Target, holo-ACP synthase from Caldalkalibacillus: MIIGTGIDMIEINRIEYAVLNNKRFIERVLTSSEQEVYKQYPSSKRQVEFLAGRFAAKEACAKAFGTGIGKRMGFQDISVLADRNGKPQLTVSAHILRSLNVEDGDSVRCHVSISHSKELAIAQVIIEG

Starting nanobody, numbered sequentially along its chain: EVQLVESGGGLVEAGGSLRLSCVASGLTDSIFLMAWFRQVPGQEREFVSHINFIRDDPYYADSVKGRFTISRDNAKNAMYLQMNELKPDDTAVYYCAASVDYYSPSTYPEDYDFWGQGTQVTVSS

The predicted pose of the binder on its target:
């Protein structure tokens, strides 16, 4: 049963501006594992596209849970890493699920899809319970 | 770290306009969000408006939408609240707030790390 959905869209140039003008932006949005992936991209354009997609995915996730990004669920509580086929997989920290009173947190499954154009990143998250 | 100073409050007749200013100093390149809240004595602080520095889009409480406009001037490290069509119910102390953390949505006072001392707005009938 679907218990939540969220969608988010962000202009890629907004993410680029944030990277240039807020020294903590990357480390605030990405987990350490995601930062390692970010660093492996060969160009700043690819890095910014990756970051924009993860930003949108995490925003969409927080919308799907009804919290938004904040004290109840922050960027560091959400991980979006690709599987062997390159498909993004979204997980939320177990302690966050418990603090939100999500009964049977082990049965919660999060689905994410991320797409890009030249100008925009968009992500959708669906939560099954 | 971040200091906020409000100005522009005062006494105005109903239907009138005021423009509030908030000047930020210190580590301003760490700010993700700035907001206006207001408070009537004996009541909790009420969200008025915020601007998200990543999306650069304003957001308004329903009670002020269409009448108030938030904006910022990055060159002056300033945020403004243009208040038009003022009503007696808008009488309050108005506070500028800022956060170095990203929150979305961000309508709660506890989401903000730094606060100004407030500026009084009084709307007479």

The site combines helical residues such as R14, F25, R28, F55 and E59 with a strand at D8 to I10 and loops around N22 and G68 to K71. All structures and effects here are model predictions, untested by experiment. Each mutant is built on and compared with the template, the best design so far. Swaps are always in the nanobody.

## I31V and Y103W

I31 in CDR1 grazes the target's N22, while Y103 in CDR3 rests on its G70 and K71. Swapping both is computed to be unfavorable. V31 has no steady contact, but W103 keeps the same partners and the binder's D29 settles against N22, so the contacts offer little explanation.

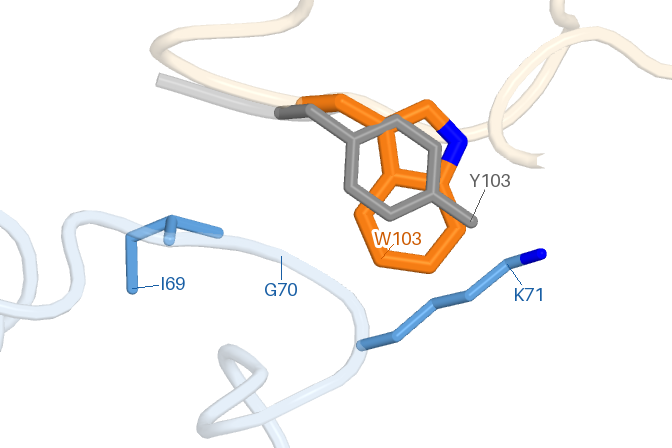
Y103W beside target I69, G70 and K71, with the old side chain gray, the new one orange and the target's residues blue. Each close-up shows one of several predicted models, with close polar atoms joined by dashes; the text follows the consensus of the predictions, so the two can differ.

## S30Y and Y103F

S30 in CDR1 only brushes target N22, and Y103 lies against G70 and K71. The computed effect is unfavorable. Y30 gains a hydrogen bond to target R24, but F103 merely skims I69. The lost loop packing may outweigh the new bond.

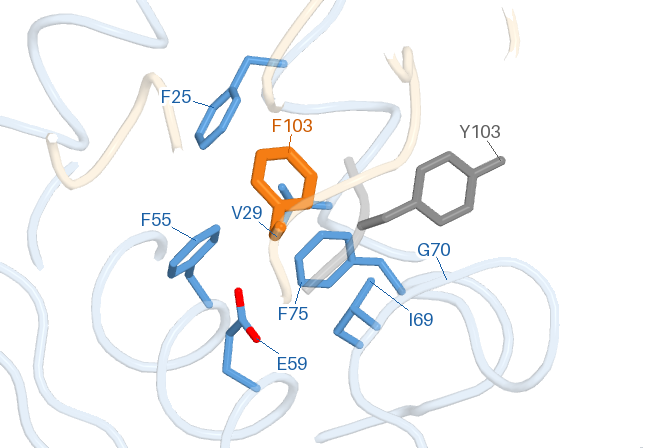
Y103F with target F55, E59, I69, G70 and nearby residues.

## S30V and S104H

This mutant replaces the lightly engaged S30 along with S104, which hydrogen-bonds to target E59 and pairs backbones with I69. It is computed to be unfavorable. V30 packs against target N22 and R24, but H104 loses both bonds, and the binder's E110 lets go of K71. A ring is probably too bulky for serine's spot.

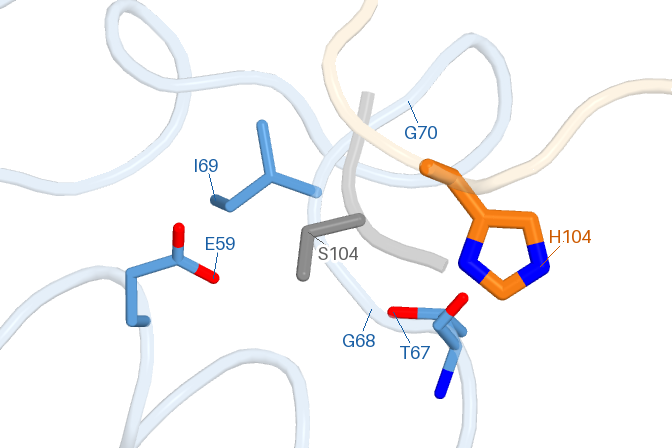
S104H near target E59 and T67 to G70.

## Y102F and S104R

Y102 nestles among target F55, E59, I69 and F75, and both it and S104 hydrogen-bond to E59. The pair of swaps comes out strongly unfavorable in the calculation. No reliable binding mode emerges. Removing both hydroxyls that serve E59 while adding a long arginine plausibly disrupts CDR3's fit.

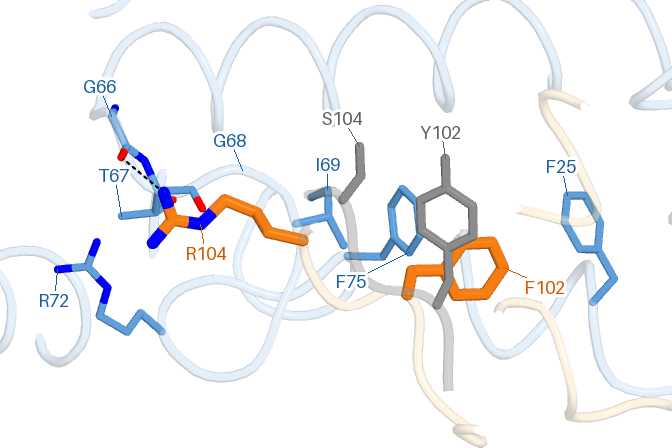
Y102F and S104R with target F25, G66 to I69, R72 and F75.

## D29K and R55Y

D29 sits at the fringe, by target N21 and N22. R55 in CDR2 forms salt bridges with target D8 and E59, bonds to the M9 backbone and leans on I10. Changing both is computed to be highly unfavorable, and the nanobody cannot be placed with confidence. Tyrosine has no charge to offer the two acids, a likely cause, though the charge reversal at 29 may contribute.

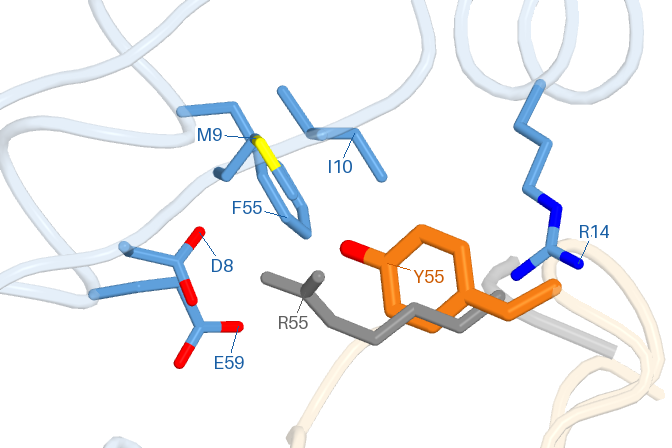
R55Y with target D8, M9, I10, R14, F55 and E59.

## F32V and D101E

F32 covers target N22, F25 and R28, and D101 forms a salt bridge with that same arginine. The result is computed to be unfavorable. V32 just reaches N22, and E101 hardly meets R28. Losing the broad ring may leave R28 less well positioned for pairing, but the two effects cannot be separated here.

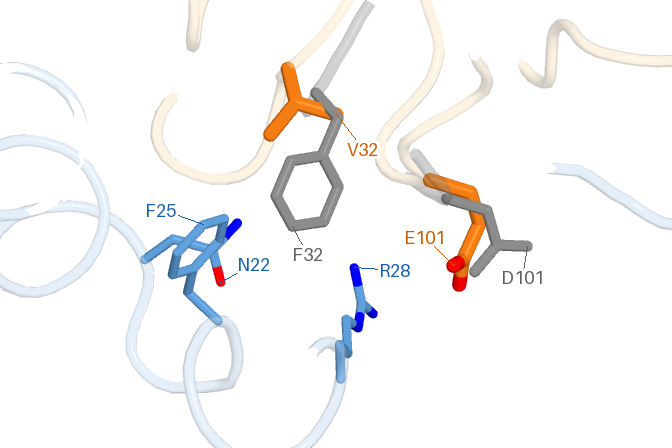
F32V and D101E facing target N22, F25 and R28.

## I54V and E110S

I54 in CDR2 presses against target F25 and F55, while E110 makes a backbone hydrogen bond to K71. This mutant is computed to be strongly favorable and becomes the template. V54 keeps both phenylalanines and adds A18, the binder's F53 and V54 gain backbone hydrogen bonds to target R14, and S110 retains the K71 bond. The shorter valine may let CDR2 sit closer, although neither swap is tested alone.

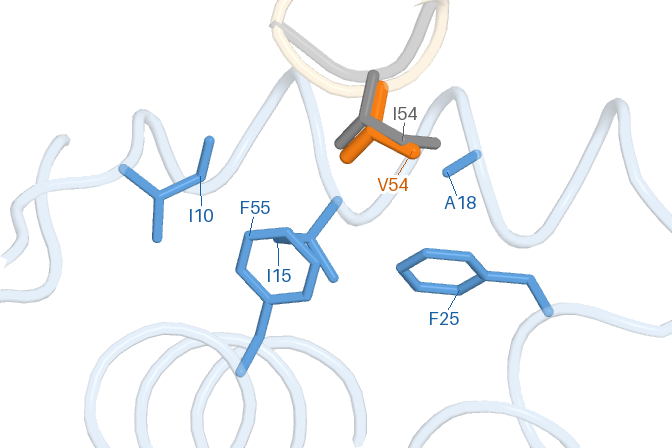
I54V among target I10, I15, A18, F25 and F55.

## S30T and Y108E

S30 is still at the edge of target N22, and Y108 has no lasting contact. The computed change is favorable, so both swaps join the template. T30 packs on target K23 and R24, the binder's D29 pairs backbones with K23, and framework N74 hydrogen-bonds to target Y17. Threonine may help seat CDR1, though E108, still off the interface, could act indirectly.

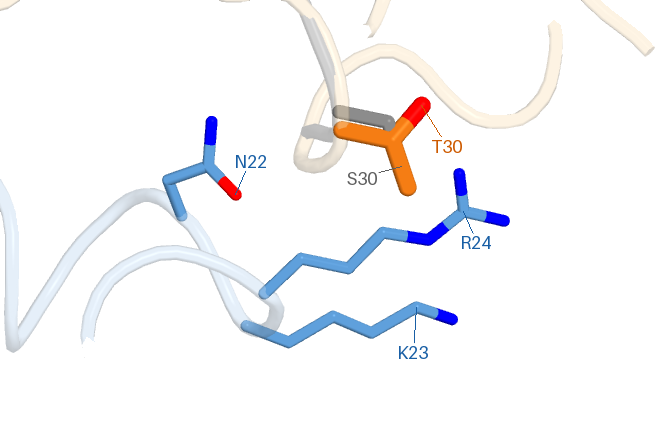
S30T beside target N22, K23 and R24.

## D101E and S106A

D101 pairs with target R28, whereas S106 has no steady partner. These swaps are computed to be roughly neutral, and the template stays. E101 keeps the salt bridge and packs against R28, while A106 remains uninvolved. With F32 present, either acid seems to serve, which points to F32V as the earlier problem.

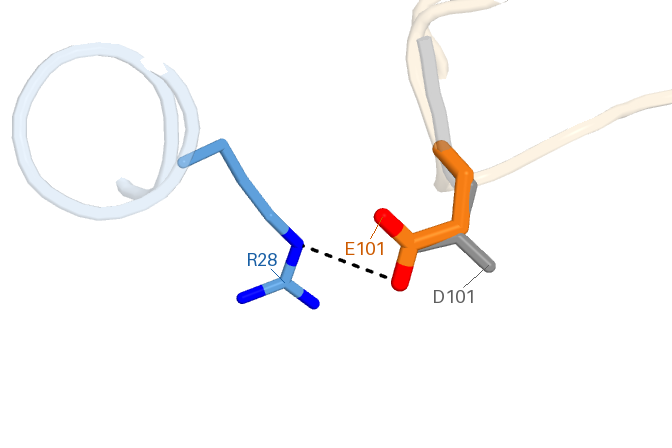
D101E opposite target R28.

## F53Q and Y103Q

F53 bonds through the backbone to target R14, and Y103 spans G70 and K71. Replacing both rings is computed to be very unfavorable. Q53 loses that bond and only grazes N21 and N22, Q103 holds just G70, and the binder's V54 leaves A18. Flexible glutamines probably support these loops less well than aromatic rings.

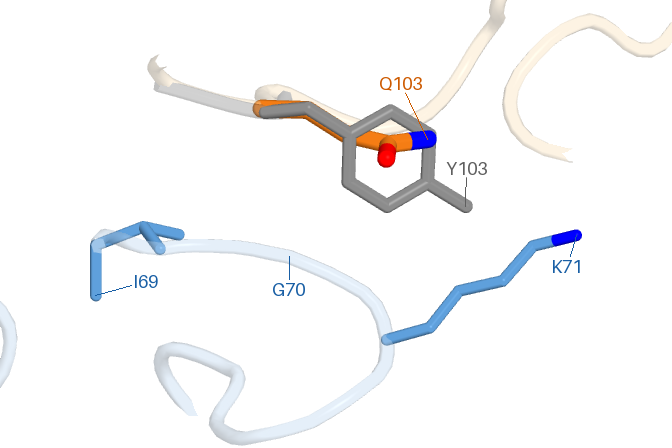
Y103Q against target I69, G70 and K71.

## L27Y and Y102W

L27 lightly touches target K23, and Y102 fills its niche by F55, E59, I69 and F75. The computed outcome is markedly unfavorable. W102 keeps those partners and the E59 bond, but Y27 makes no steady contact, and CDR1 loses its backbone bonds to target N22 and K23 and its packing on R24. Either larger ring could be displacing CDR1.

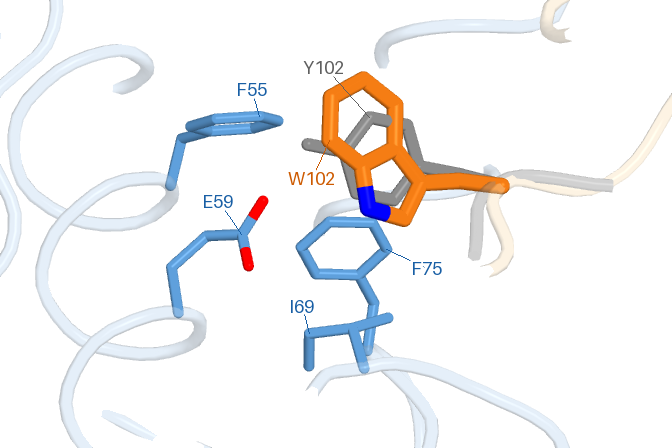
Y102W among target F55, E59, I69 and F75.

## D29Y and D56E

In this template D29 packs on target K23 and shares a backbone bond with it, while D56 rests against R14. The mutant is computed to be strongly unfavorable, with no dependable docked structure. Both aspartates face basic residues, where a short acid may fit best, but the cause is unclear.

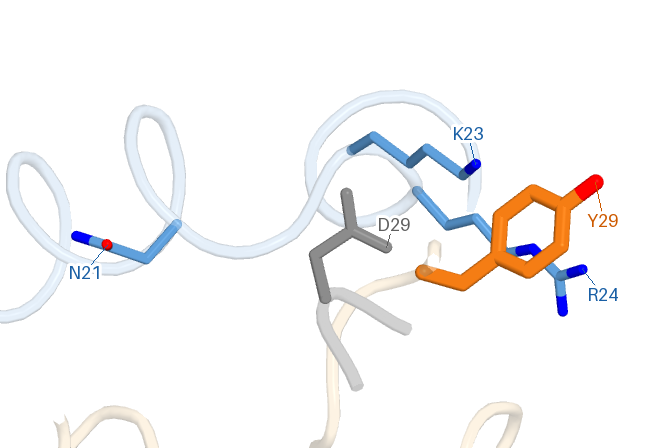
D29Y, laid onto the template's pose, near target N21, K23 and R24.

## R55N and Y102I

R55 bridges target D8 and E59, and Y102 bonds to E59 from its hydrophobic niche. A large unfavorable effect is computed, and no convincing complex forms. Asparagine is short and neutral, and isoleucine has neither ring nor hydrogen-bond donor, so E59 presumably loses two partners at once.

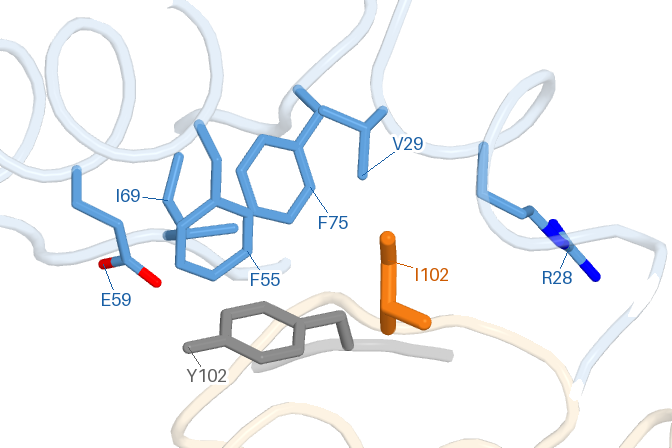
Y102I with target R28, V29, F55, E59, I69 and F75.

## P58T, D101E and P105E

P58 has no steady contact, D101 pairs with target R28, and P105 skims T67 to I69. Together the swaps are computed to be favorable, and all three enter the template. E101 keeps the salt bridge, while T58 and E105 make no lasting contacts. The binder's S104 adds packing on target G68 and another hydrogen bond to the I69 backbone. Removing the neighboring proline may let it settle, though no swap is isolated.

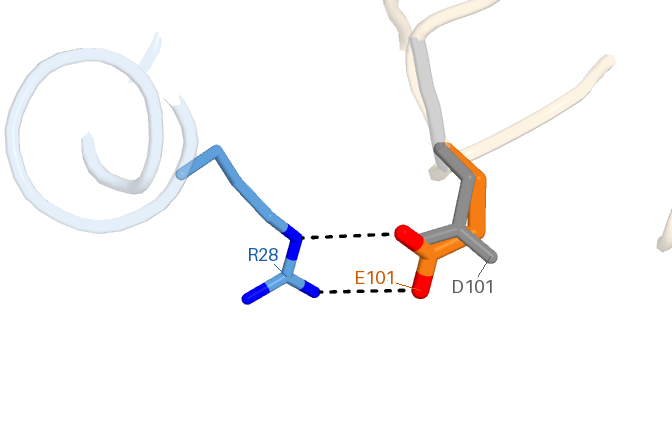
D101E next to target R28.

## Y102D and D111Q

Y102 occupies its niche beside target E59, and D111 forms a salt bridge with K71. This combination is computed to be highly unfavorable, yielding no trustworthy pose. D102 would put a negative charge beside E59 and hydrophobic side chains, while Q111 gives up an ion pair. Both probably hurt.

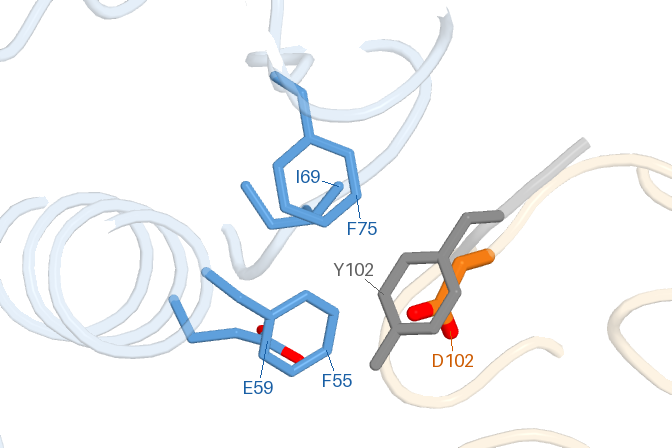
Y102D, laid onto the template's pose, among target F55, E59, I69 and F75.

## What this target wants

The best design carries S30T, I54V, P58T, D101E, P105E, Y108E and E110S. It is computed to be far more favorable than the start, with a confidently predicted interface.

Final sequence: EVQLVESGGGLVEAGGSLRLSCVASGLTDTIFLMAWFRQVPGQEREFVSHINFVRDDTYYADSVKGRFTISRDNAKNAMYLQMNELKPDDTAVYYCAASVEYYSESTEPSDYDFWGQGTQVTVSS

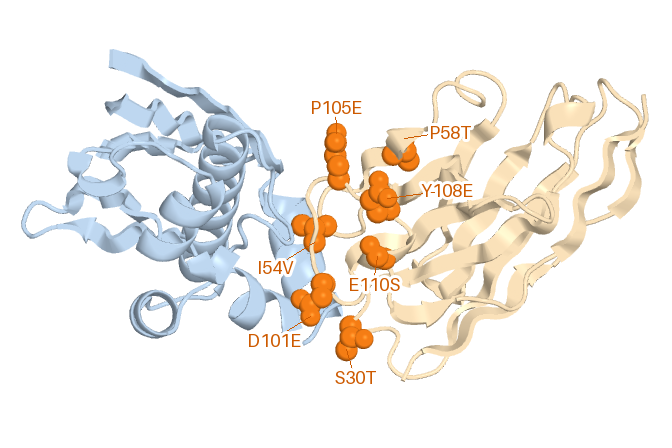
The final complex, with the target pale blue, the binder pale orange and side chains that differ from the start as orange spheres.

The predictions favor surrounding the target's E59 with three binder residues: a long, positive R55 that also reaches D8, an aromatic hydrogen-bond donor in Y102, and a small hydroxyl in S104. Around them, the binder does best with F32 against target F25 and R28, a compact V54 against A18, F25 and F55, and tyrosine at 103 over G70 and K71. Acids at 101 and 111 complement the target's R28 and K71, while D29, T30 and F53 accompany backbone bonds to its K23 and R14.

The predictions disfavor neutralizing R55, enlarging S104, replacing Y102 or Y103, and stripping the rings from 32 or 53. Because swaps always come in groups, these preferences are inferences, but every gain leaves the three partners of E59 in place and adjusts the residues around them.